Design review of an antibody Fv against a Sphingobacterium XRE-family regulator

The site on this Sphingobacterium transcriptional regulator, a protein with an XRE-family helix-turn-helix domain, posed a problem of mixed charge. Lysines and arginines lay among acidic and neutral polar residues on two loops and their flanking helices, so a binder had to complement the positive charges without crowding the negative ones. Every structure and outcome described here was predicted by computer, and binding was never measured.

Target sequence: MTHYSDIELEIINISLGVTIKLKRLENNLSQLDLGNMSNTDNTIVGRIERSEHISSWLNIYKVSQELNIEFSSLFILKKEIEILKMIDNCLVIEKRLTKEKQSFYNSLKIRIQNLFIELKSANEKPKNIEL

Starting Fv: VH: EVQLVESGGGLVQPGGSLRLSCAASGFTDDLLEIHWVRQAPGKGLEWVAYINAEVDQTYYADSVKGRFTISADTSKNTAYLQMNSLRAEDTAVYYCARGDYIDDDVSIGFAYWGQGTLVTVSS VL: DIQMTQSPSSLSASVGDRVTITCRASQSVYNDLAWYQQKPGKAPKLLIYSASRLQSGVPSRFSGSRSGTDFTLTISSLQPEDFATYYCQQYKTPPPRTFGQGTKVEIK

This is the structural model for those sequences.
């Protein structure tokens, strides 16, 4: 049984948002288009993609179904290199690439790297184990 | 009013060089993205090159790589296509074209086109 | 490169006819497919973007659809000003952006 830490859950939330953004960009859809198609609104789609808060499972489900994403796959902890590659893929297919969008993706990559450093540090804490 | 205006076409010998210009005006955003598309006499459209001047990103069709160079002067809102080692098959009307966007997320394809400039490569 | 196979290469039709032109992409381009109209001596004009969305100022008799890698431009009732050459284009990011060979729509 897998028991994800708070750090791991934050990584999952980011990779979930990136997965949804990548699929949306591949389909040439705006956040408004996807909101309308999934009976949500564009601000909810934006919050999911940016991982600013934990979104309801219902909103994530509705959006994922419109994009033909296997819902359960969104909640699996991915390897760091895989997440960084997904972020790079979003940057490559970005519809209107600007310096602001480049900066967002670079900052997101740094955030992922820092979370994995924190995860490694948390896993290396000394144990005071009593049976 | 939005406009794209090409200039610099003309007659040139094989192996020669020519520089085309695409002046953009009337656009409300400060991104300069320009594509070049050519059409040989009686033939279809062929995409040639692209520049995004904000992020210094360029792409070329395989048929022109190493011979053509796209560049931009953002202060003049103008893109350039430097064409070197010209061949007879480069003879075409050269258009500059620009896309547009909805919500910065949806690409509209080539919403804006210039009138074209003729390049003839002939002995 | 993504190849666009457009058919037919030409067709003859009468005013009022329903006209259908097809394009097939050699691999997935998602919805990044546009249709253009070109008249002799003029630059192309964008008709349809995102496979099925009508560009501003384009008459509603034009429509586009997608089924997988197959795309269709339909003119529901051909008008005299619609006799032209039509091109599909995949415009998936990043470039290259490739065109079909064109379809010339002629009278009769």
């Amino acid at each position: 049984m897998t028991h994800y830490s708070d750090i791991e859950l934050e990584i999952i939330n980011i990779s979930l948002g990136v997965t949804i953004k990548l699929k949306r960009l591949e389909n040439n859809l705006s956040q408004l288009d996807l909101g309308n198609m999934s009976n949500t609104d564009n601000t909810i789609v934006g919050r999911i993609e940016r991982s600013e808060h934990i979104s309801s499972w219902l909103n994530i489900y509705k959006v994922s179904q419109e994009l033909n994403i296997e819902f359960s796959s969104l909640f699996i902890l991915k390897k760091e290199i895989e997440i960084l590659k997904m972020i790079d893929n979003c940057l490559v297919i970005e519809k209107r690439l600007t310096k602001e969008k480049q900066s967002f993706y670079n900052s997101l990559k740094i955030r992922i790297q820092n979370l994995f450093i924190e995860l490694k540090s948390a896993n290396e804490k000394p144990k005071n184990i009593e049976l | 009013e939005v406009q794209l205006v090409e200039s610099g076409g003309g007659l040139v010998q094989p192996g020669g060089s020519l520089r085309l210009s695409c002046a953009a005006s009337g656009f409300t955003d400060d991104l300069l993205e320009i594509h070049w598309v050519r059409q040989a006499p009686g033939k279809g459209l062929e995409w040639v090159a692209y520049i995004n001047a904000e992020v210094d990103q360029t792409y070329y069709a395989d048929s022109v790589k190493g011979r053509f160079t796209i560049s931009a002067d953002t202060s003049k809102n103008t893109a350039y296509l430097q064409m070197n080692s010209l061949r007879a098959e480069d003879t075409a009307v050269y258009y500059c074209a620009r896309g547009d966007y909805i919500d910065d997320d949806v690409s509209i394809g080539f919403a804006y086109w210039g009138q074209g400039t003729l390049v003839t490569v002939s002995s | 490169d993504i190849q666009m196979t457009q058919s037919p290469s030409s067709l003859s039709a009468s005013v009022g006819d329903r006209v259908t032109i097809t394009c097939r992409a050699s691999q997935s381009v998602y919805n990044d497919l546009a249709w253009y109209q070109q008249k002799p001596g003029k630059a192309p004009k964008l008709l349809i973007y995102s496979a099925s969305r009508l560009q501003s100022g384009v008459p509603s008799r034009f429509s586009g659809s997608r089924s997988g890698t197959d795309f269709t431009l339909t003119i529901s009732s051909l008008q005299p000003e619609d006799f032209a050459t039509y091109y599909c284009q995949q415009y998936k990011t990043p470039p290259p952006r490739t065109f079909g060979q064109g379809t010339k729509v002629e009278i009769k």

Residues are numbered sequentially along each chain, not by an antibody convention. Binder residues are marked VH or VL, and unmarked residues belong to the target.

In the starting model, VH CDR-H1 and CDR-H2 met the stretch from Arg96 to Lys99, while the acidic CDR-H3 reached both that stretch and the loop from Asn28 to Ser30. VL added contacts around Glu26, Asn28, Asp33, Ile93 and Lys95. This design served as the initial running best.

The first candidate combined VH D29Y with VH D105T and was predicted to be severely damaging. VH Asp29 in CDR-H1 had formed a salt bridge with Arg96, and VH Asp105 in CDR-H3 another with Arg24. Both replacements removed a negative charge, but the candidate could not be placed reliably on the target, so its contacts were unknown. It was discarded.

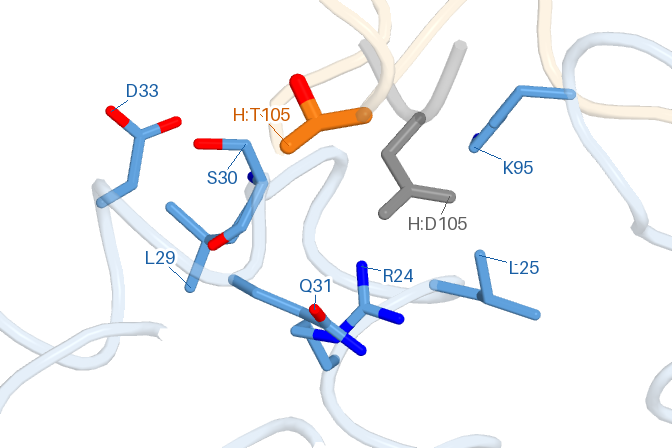
VH D105T, overlaid on the earlier design's pose near Arg24, Ser30 and Lys95, with the old side chain gray, the new one orange and target residues blue. The close-ups each come from a single predicted structure, whose polar contacts are dashed; the text counts only contacts that most of the models share.

VH D105T alone was predicted to be neutral and was not adopted. The threonine gave up the Arg24 salt bridge and the packing on Ser30, only grazing that region, but it also removed a negative charge from beside Glu94. VH Ser107 meanwhile gained packing on Lys95. These effects may have cancelled. The result cast suspicion on VH D29Y in the previous pair, although that change was never tested alone.

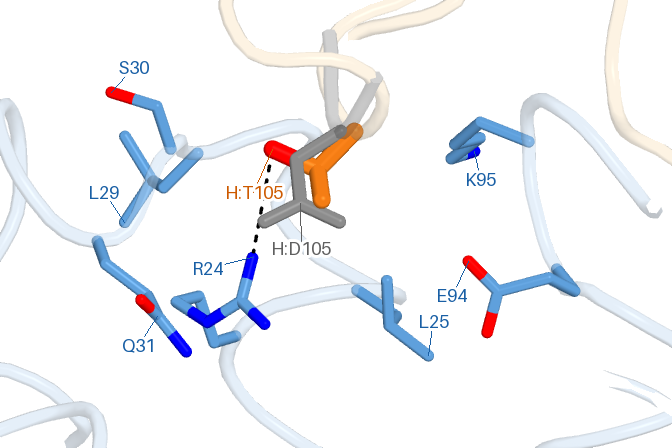
VH D105T among Arg24, Ser30, Glu94 and Lys95.

With VH Y101E and VH D104Y, both in CDR-H3, the modelled interface deteriorated sharply. VH Tyr101 had lain against Lys95 and Arg96 and hydrogen-bonded to the Lys95 backbone, while VH Asp104 had made a salt bridge with Arg96 and a backbone hydrogen bond to Lys101. No dependable binding arrangement emerged, and the pair was dropped. The loop kept its net charge, which suggested that the placement of ring and carboxylate mattered.

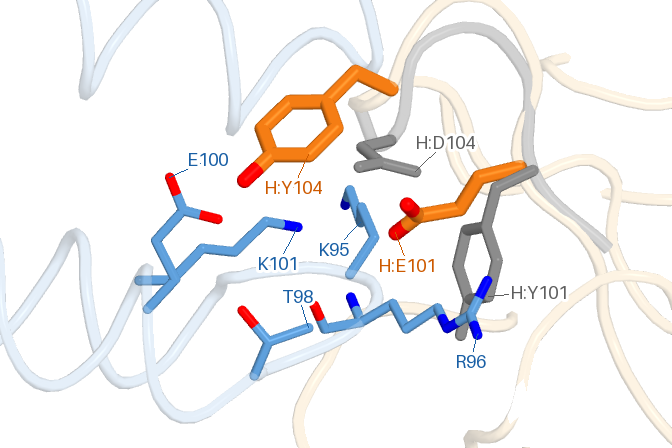
VH Y101E and VH D104Y beside Lys95, Arg96 and Lys101.

VH D104E with VL Y30H was predicted to be tolerated, without displacing the running best. The longer glutamate kept the salt bridge and packing with Arg96, along with the backbone hydrogen bond to Lys101. In CDR-L1, histidine rested on Glu26 as the tyrosine had. Preserving the acid and the ring apparently preserved their roles.

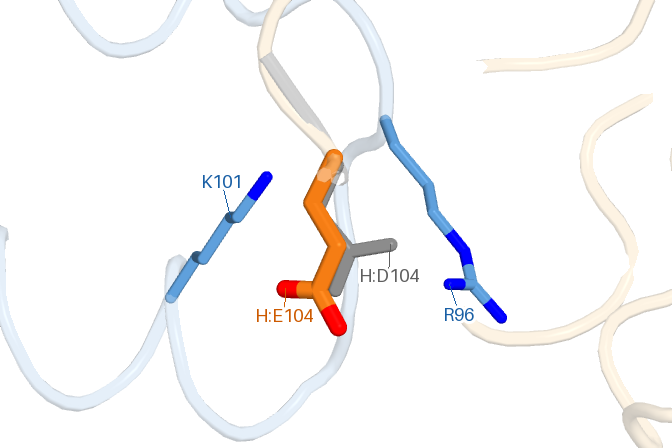
VH D104E with Arg96 and Lys101.

The pairing of VH L31I and VL D32N outperformed the running best in silico, and both changes were carried forward. In CDR-H1, isoleucine packed on Arg96 just as leucine had. In CDR-L1, VL Asp32 had made a hydrogen bond to Asn28 and a salt bridge with Lys95, whereas the asparagine hydrogen-bonded to Lys95 and the Glu26 backbone. An amide can both donate and accept hydrogen bonds, which may have suited a position between a lysine and a backbone carbonyl. This comparison could not apportion the credit.

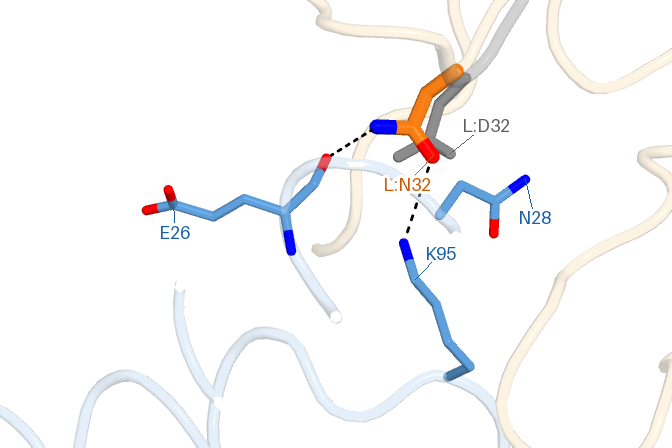
VL D32N among Glu26, Asn28 and Lys95.

Introducing VH E54Y and VH Y101V was predicted to destabilize the complex, and neither was kept. VH Glu54 in CDR-H2 had packed on Thr98 and Lys99, which the tyrosine merely brushed. VH Val101 still lay against Lys95 and Arg96 but lacked the hydrogen bond to the Lys95 backbone. Arg96 also exchanged its salt bridge with VH Asp104 for one with VH Asp100, and VH Asp105 gained packing on Leu25. Weaker contact at either changed position could have been responsible.

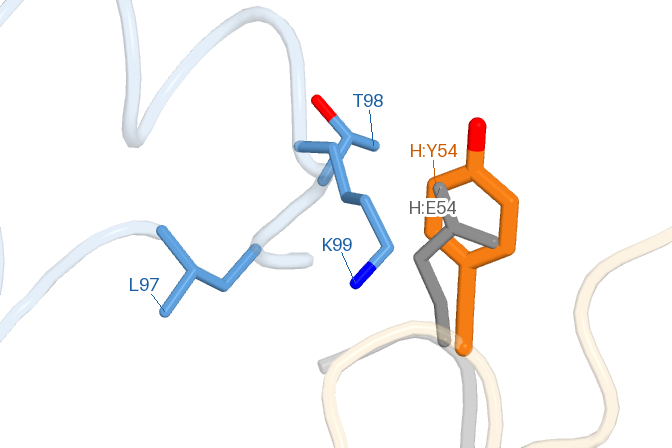
VH E54Y alongside Leu97, Thr98 and Lys99.

VH E54D left the predicted quality of the interface essentially unchanged, so the glutamate stayed. The shorter acid packed on Lys99 and hydrogen-bonded to its backbone, but it no longer packed on Thr98 and sat near the like charge of Glu100. The gains and losses seemed to balance.

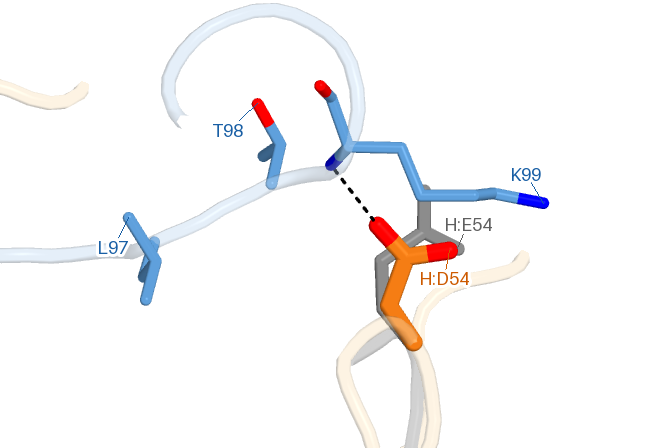
VH E54D alongside Leu97, Thr98 and Lys99.

A candidate carrying VH D103Y and VL N32L underperformed in silico and was set aside. VH Asp103 in CDR-H3 had scarcely reached Ser30, whereas the tyrosine packed on Ser30 and Leu32. VH Asp29 and VH Asp105 also gained packing. However, VL Leu32 lay against Asn28 without the asparagine's hydrogen bonds to Glu26 and Lys95, and VL Tyr91 lost its own bond to Asn28. The added packing probably failed to compensate for these polar contacts.

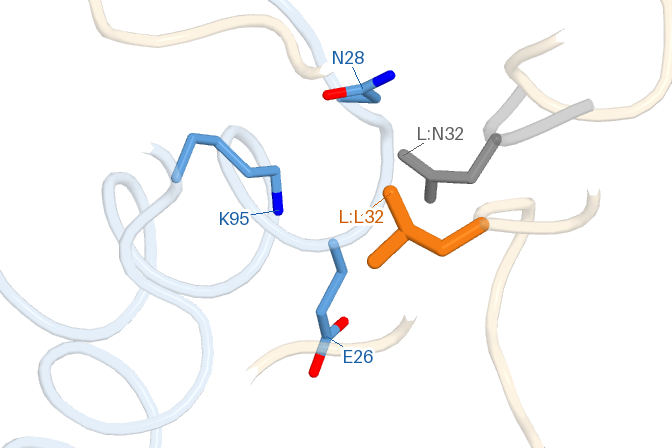
VL N32L among Glu26, Asn28 and Lys95.

VH D105I was predicted to be deleterious and was rejected. Isoleucine packed on Ser30 in place of the aspartate's salt bridge with Arg24 and its proximity to Glu94. Since threonine had shed the same charge harmlessly in the starting design, the lost bridge was unlikely to be the whole explanation. A larger, wholly nonpolar side chain may have been poorly suited to these charged surroundings.

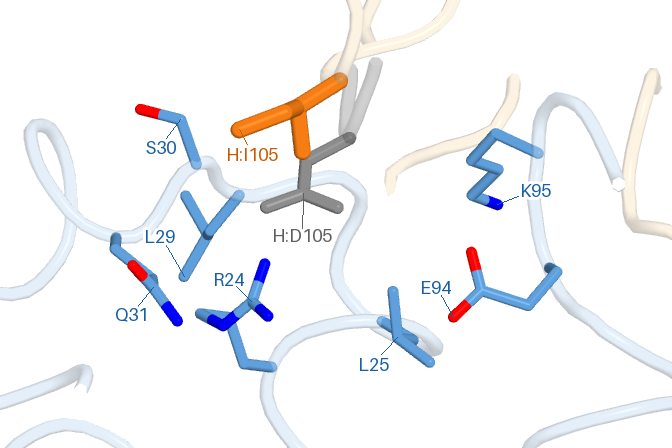
VH D105I among Arg24, Ser30 and Glu94.

When VH V106Q was combined with VL N32Y, the modelled interface deteriorated greatly, and the running best stood. VH Val106 in CDR-H3 had packed across Asn28, Leu29 and Ser30. Glutamine kept only the Asn28 packing, while hydrogen-bonding to that residue's backbone and to Asp33. VL Tyr32 replaced the bonds to Glu26 and Lys95 with one to the Leu25 backbone and packed broadly from Leu25 to Lys95. The new contacts did not readily explain so large a decline, though two bulkier residues around Asn28 may have disturbed a close fit.

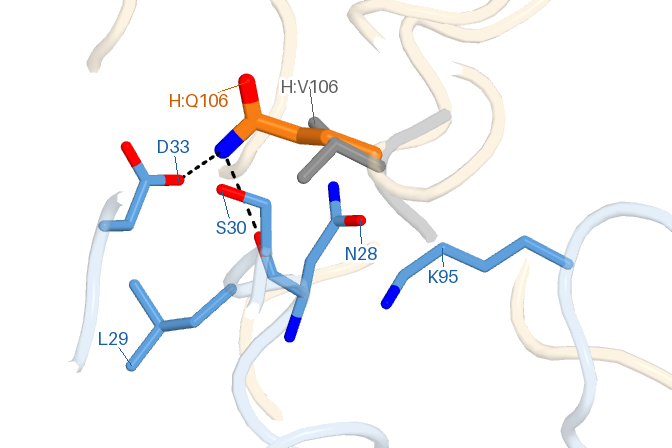
VH V106Q beside Asn28, Leu29, Ser30 and Asp33.

VH S107L, in CDR-H3, was predicted to be advantageous and joined the running best. Leucine retained the serine's backbone hydrogen bond to Asn28 and added packing on Lys95, against which VL Tyr91 now also packed. A lysine has a long hydrocarbon stem beneath its charged tip, and covering that stem was the likely benefit.

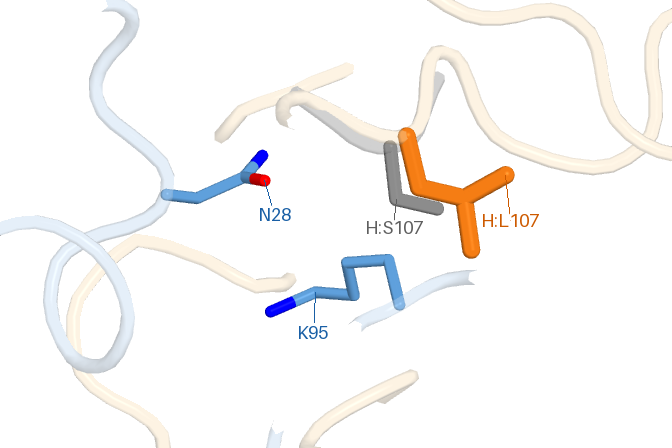
VH S107L with Asn28 and Lys95.

The reversion VH I31L underperformed the new running best in silico, so isoleucine was retained. Both isomers packed on Arg96, leaving the difference unexplained by contacts. The comparison did isolate a preference for isoleucine in this background, suggesting that it had contributed to the earlier paired gain.

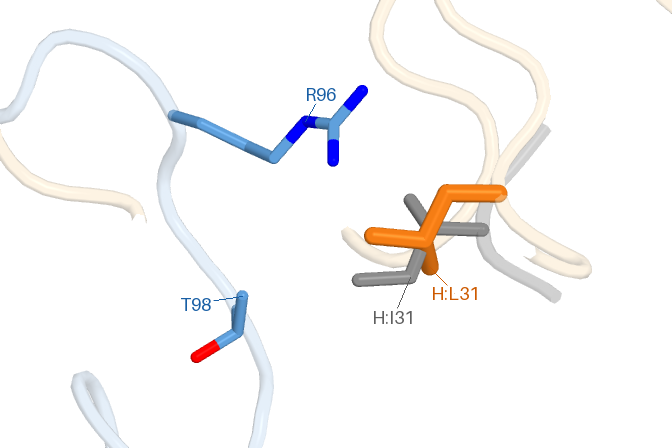
VH I31L near Arg96 and Thr98.

Tried with VH Leu107 now in place, VH D105I was predicted to destabilize the complex and was not kept. Here the aspartate had formed salt bridges with Arg24 and Lys101 and packed on Leu25, though it remained close to Glu94. Isoleucine lost these interactions and made only glancing contact with the target, again consistent with a poor setting for a hydrophobic residue.

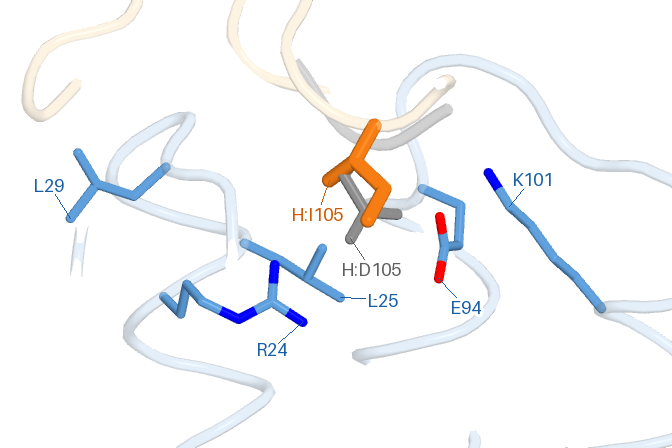
VH D105I among Arg24, Leu25, Glu94 and Lys101.

VL N32Q was predicted to be damaging, and the asparagine remained. Glutamine preserved the hydrogen bonds to the Glu26 backbone and Lys95 and added packing on Asn28, while VL Asn31 gained a bond to the Asn27 backbone. VL Tyr91, however, no longer packed on Lys95. The extra methylene may have disturbed the fit around that lysine.

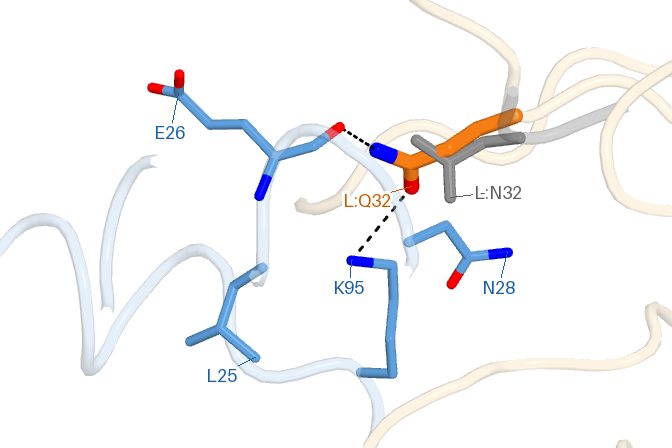
VL N32Q among Glu26, Asn28 and Lys95.

The best design overall carried VH L31I, VH S107L and VL D32N. It far outperformed the starting Fv in silico, although confidence in its predicted interface was only moderate.

Final Fv: VH: EVQLVESGGGLVQPGGSLRLSCAASGFTDDILEIHWVRQAPGKGLEWVAYINAEVDQTYYADSVKGRFTISADTSKNTAYLQMNSLRAEDTAVYYCARGDYIDDDVLIGFAYWGQGTLVTVSS VL: DIQMTQSPSSLSASVGDRVTITCRASQSVYNNLAWYQQKPGKAPKLLIYSASRLQSGVPSRFSGSRSGTDFTLTISSLQPEDFATYYCQQYKTPPPRTFGQGTKVEIK

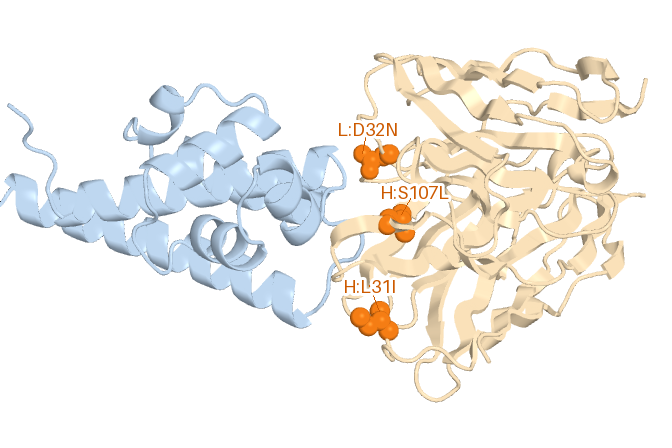
The whole final complex, with the target pale blue, the binder pale orange and the side chains that differ from the start as orange spheres.

The predictions favored a binder that surrounded Arg96 and Lys95 with both polar partners and packing. Arg96 was served by acids at VH 29 and VH 104, with isoleucine preferred to leucine at VH 31. Lys95 was served by leucine at VH 107, tyrosines at VH 101 and VL 91, and a short amide at VL 32 that also reached the Glu26 backbone. Compact VH Val106 covered the Asn28 loop, and either acid sufficed at VH 54 beside Lys99. At VH 105, facing Arg24, the models accepted aspartate or, in the starting design, threonine.

The clearest changes to avoid were isoleucine at VH 105 and glutamine at VL 32. Removing the acids around Arg96, replacing VH Tyr101 or VH Val106, and putting tyrosine at VH 54 or leucine or tyrosine at VL 32 were also disfavored, though only within paired changes. Added contacts alone did not ensure a better prediction, and the favored changes either were subtle or added packing while sparing an existing hydrogen bond.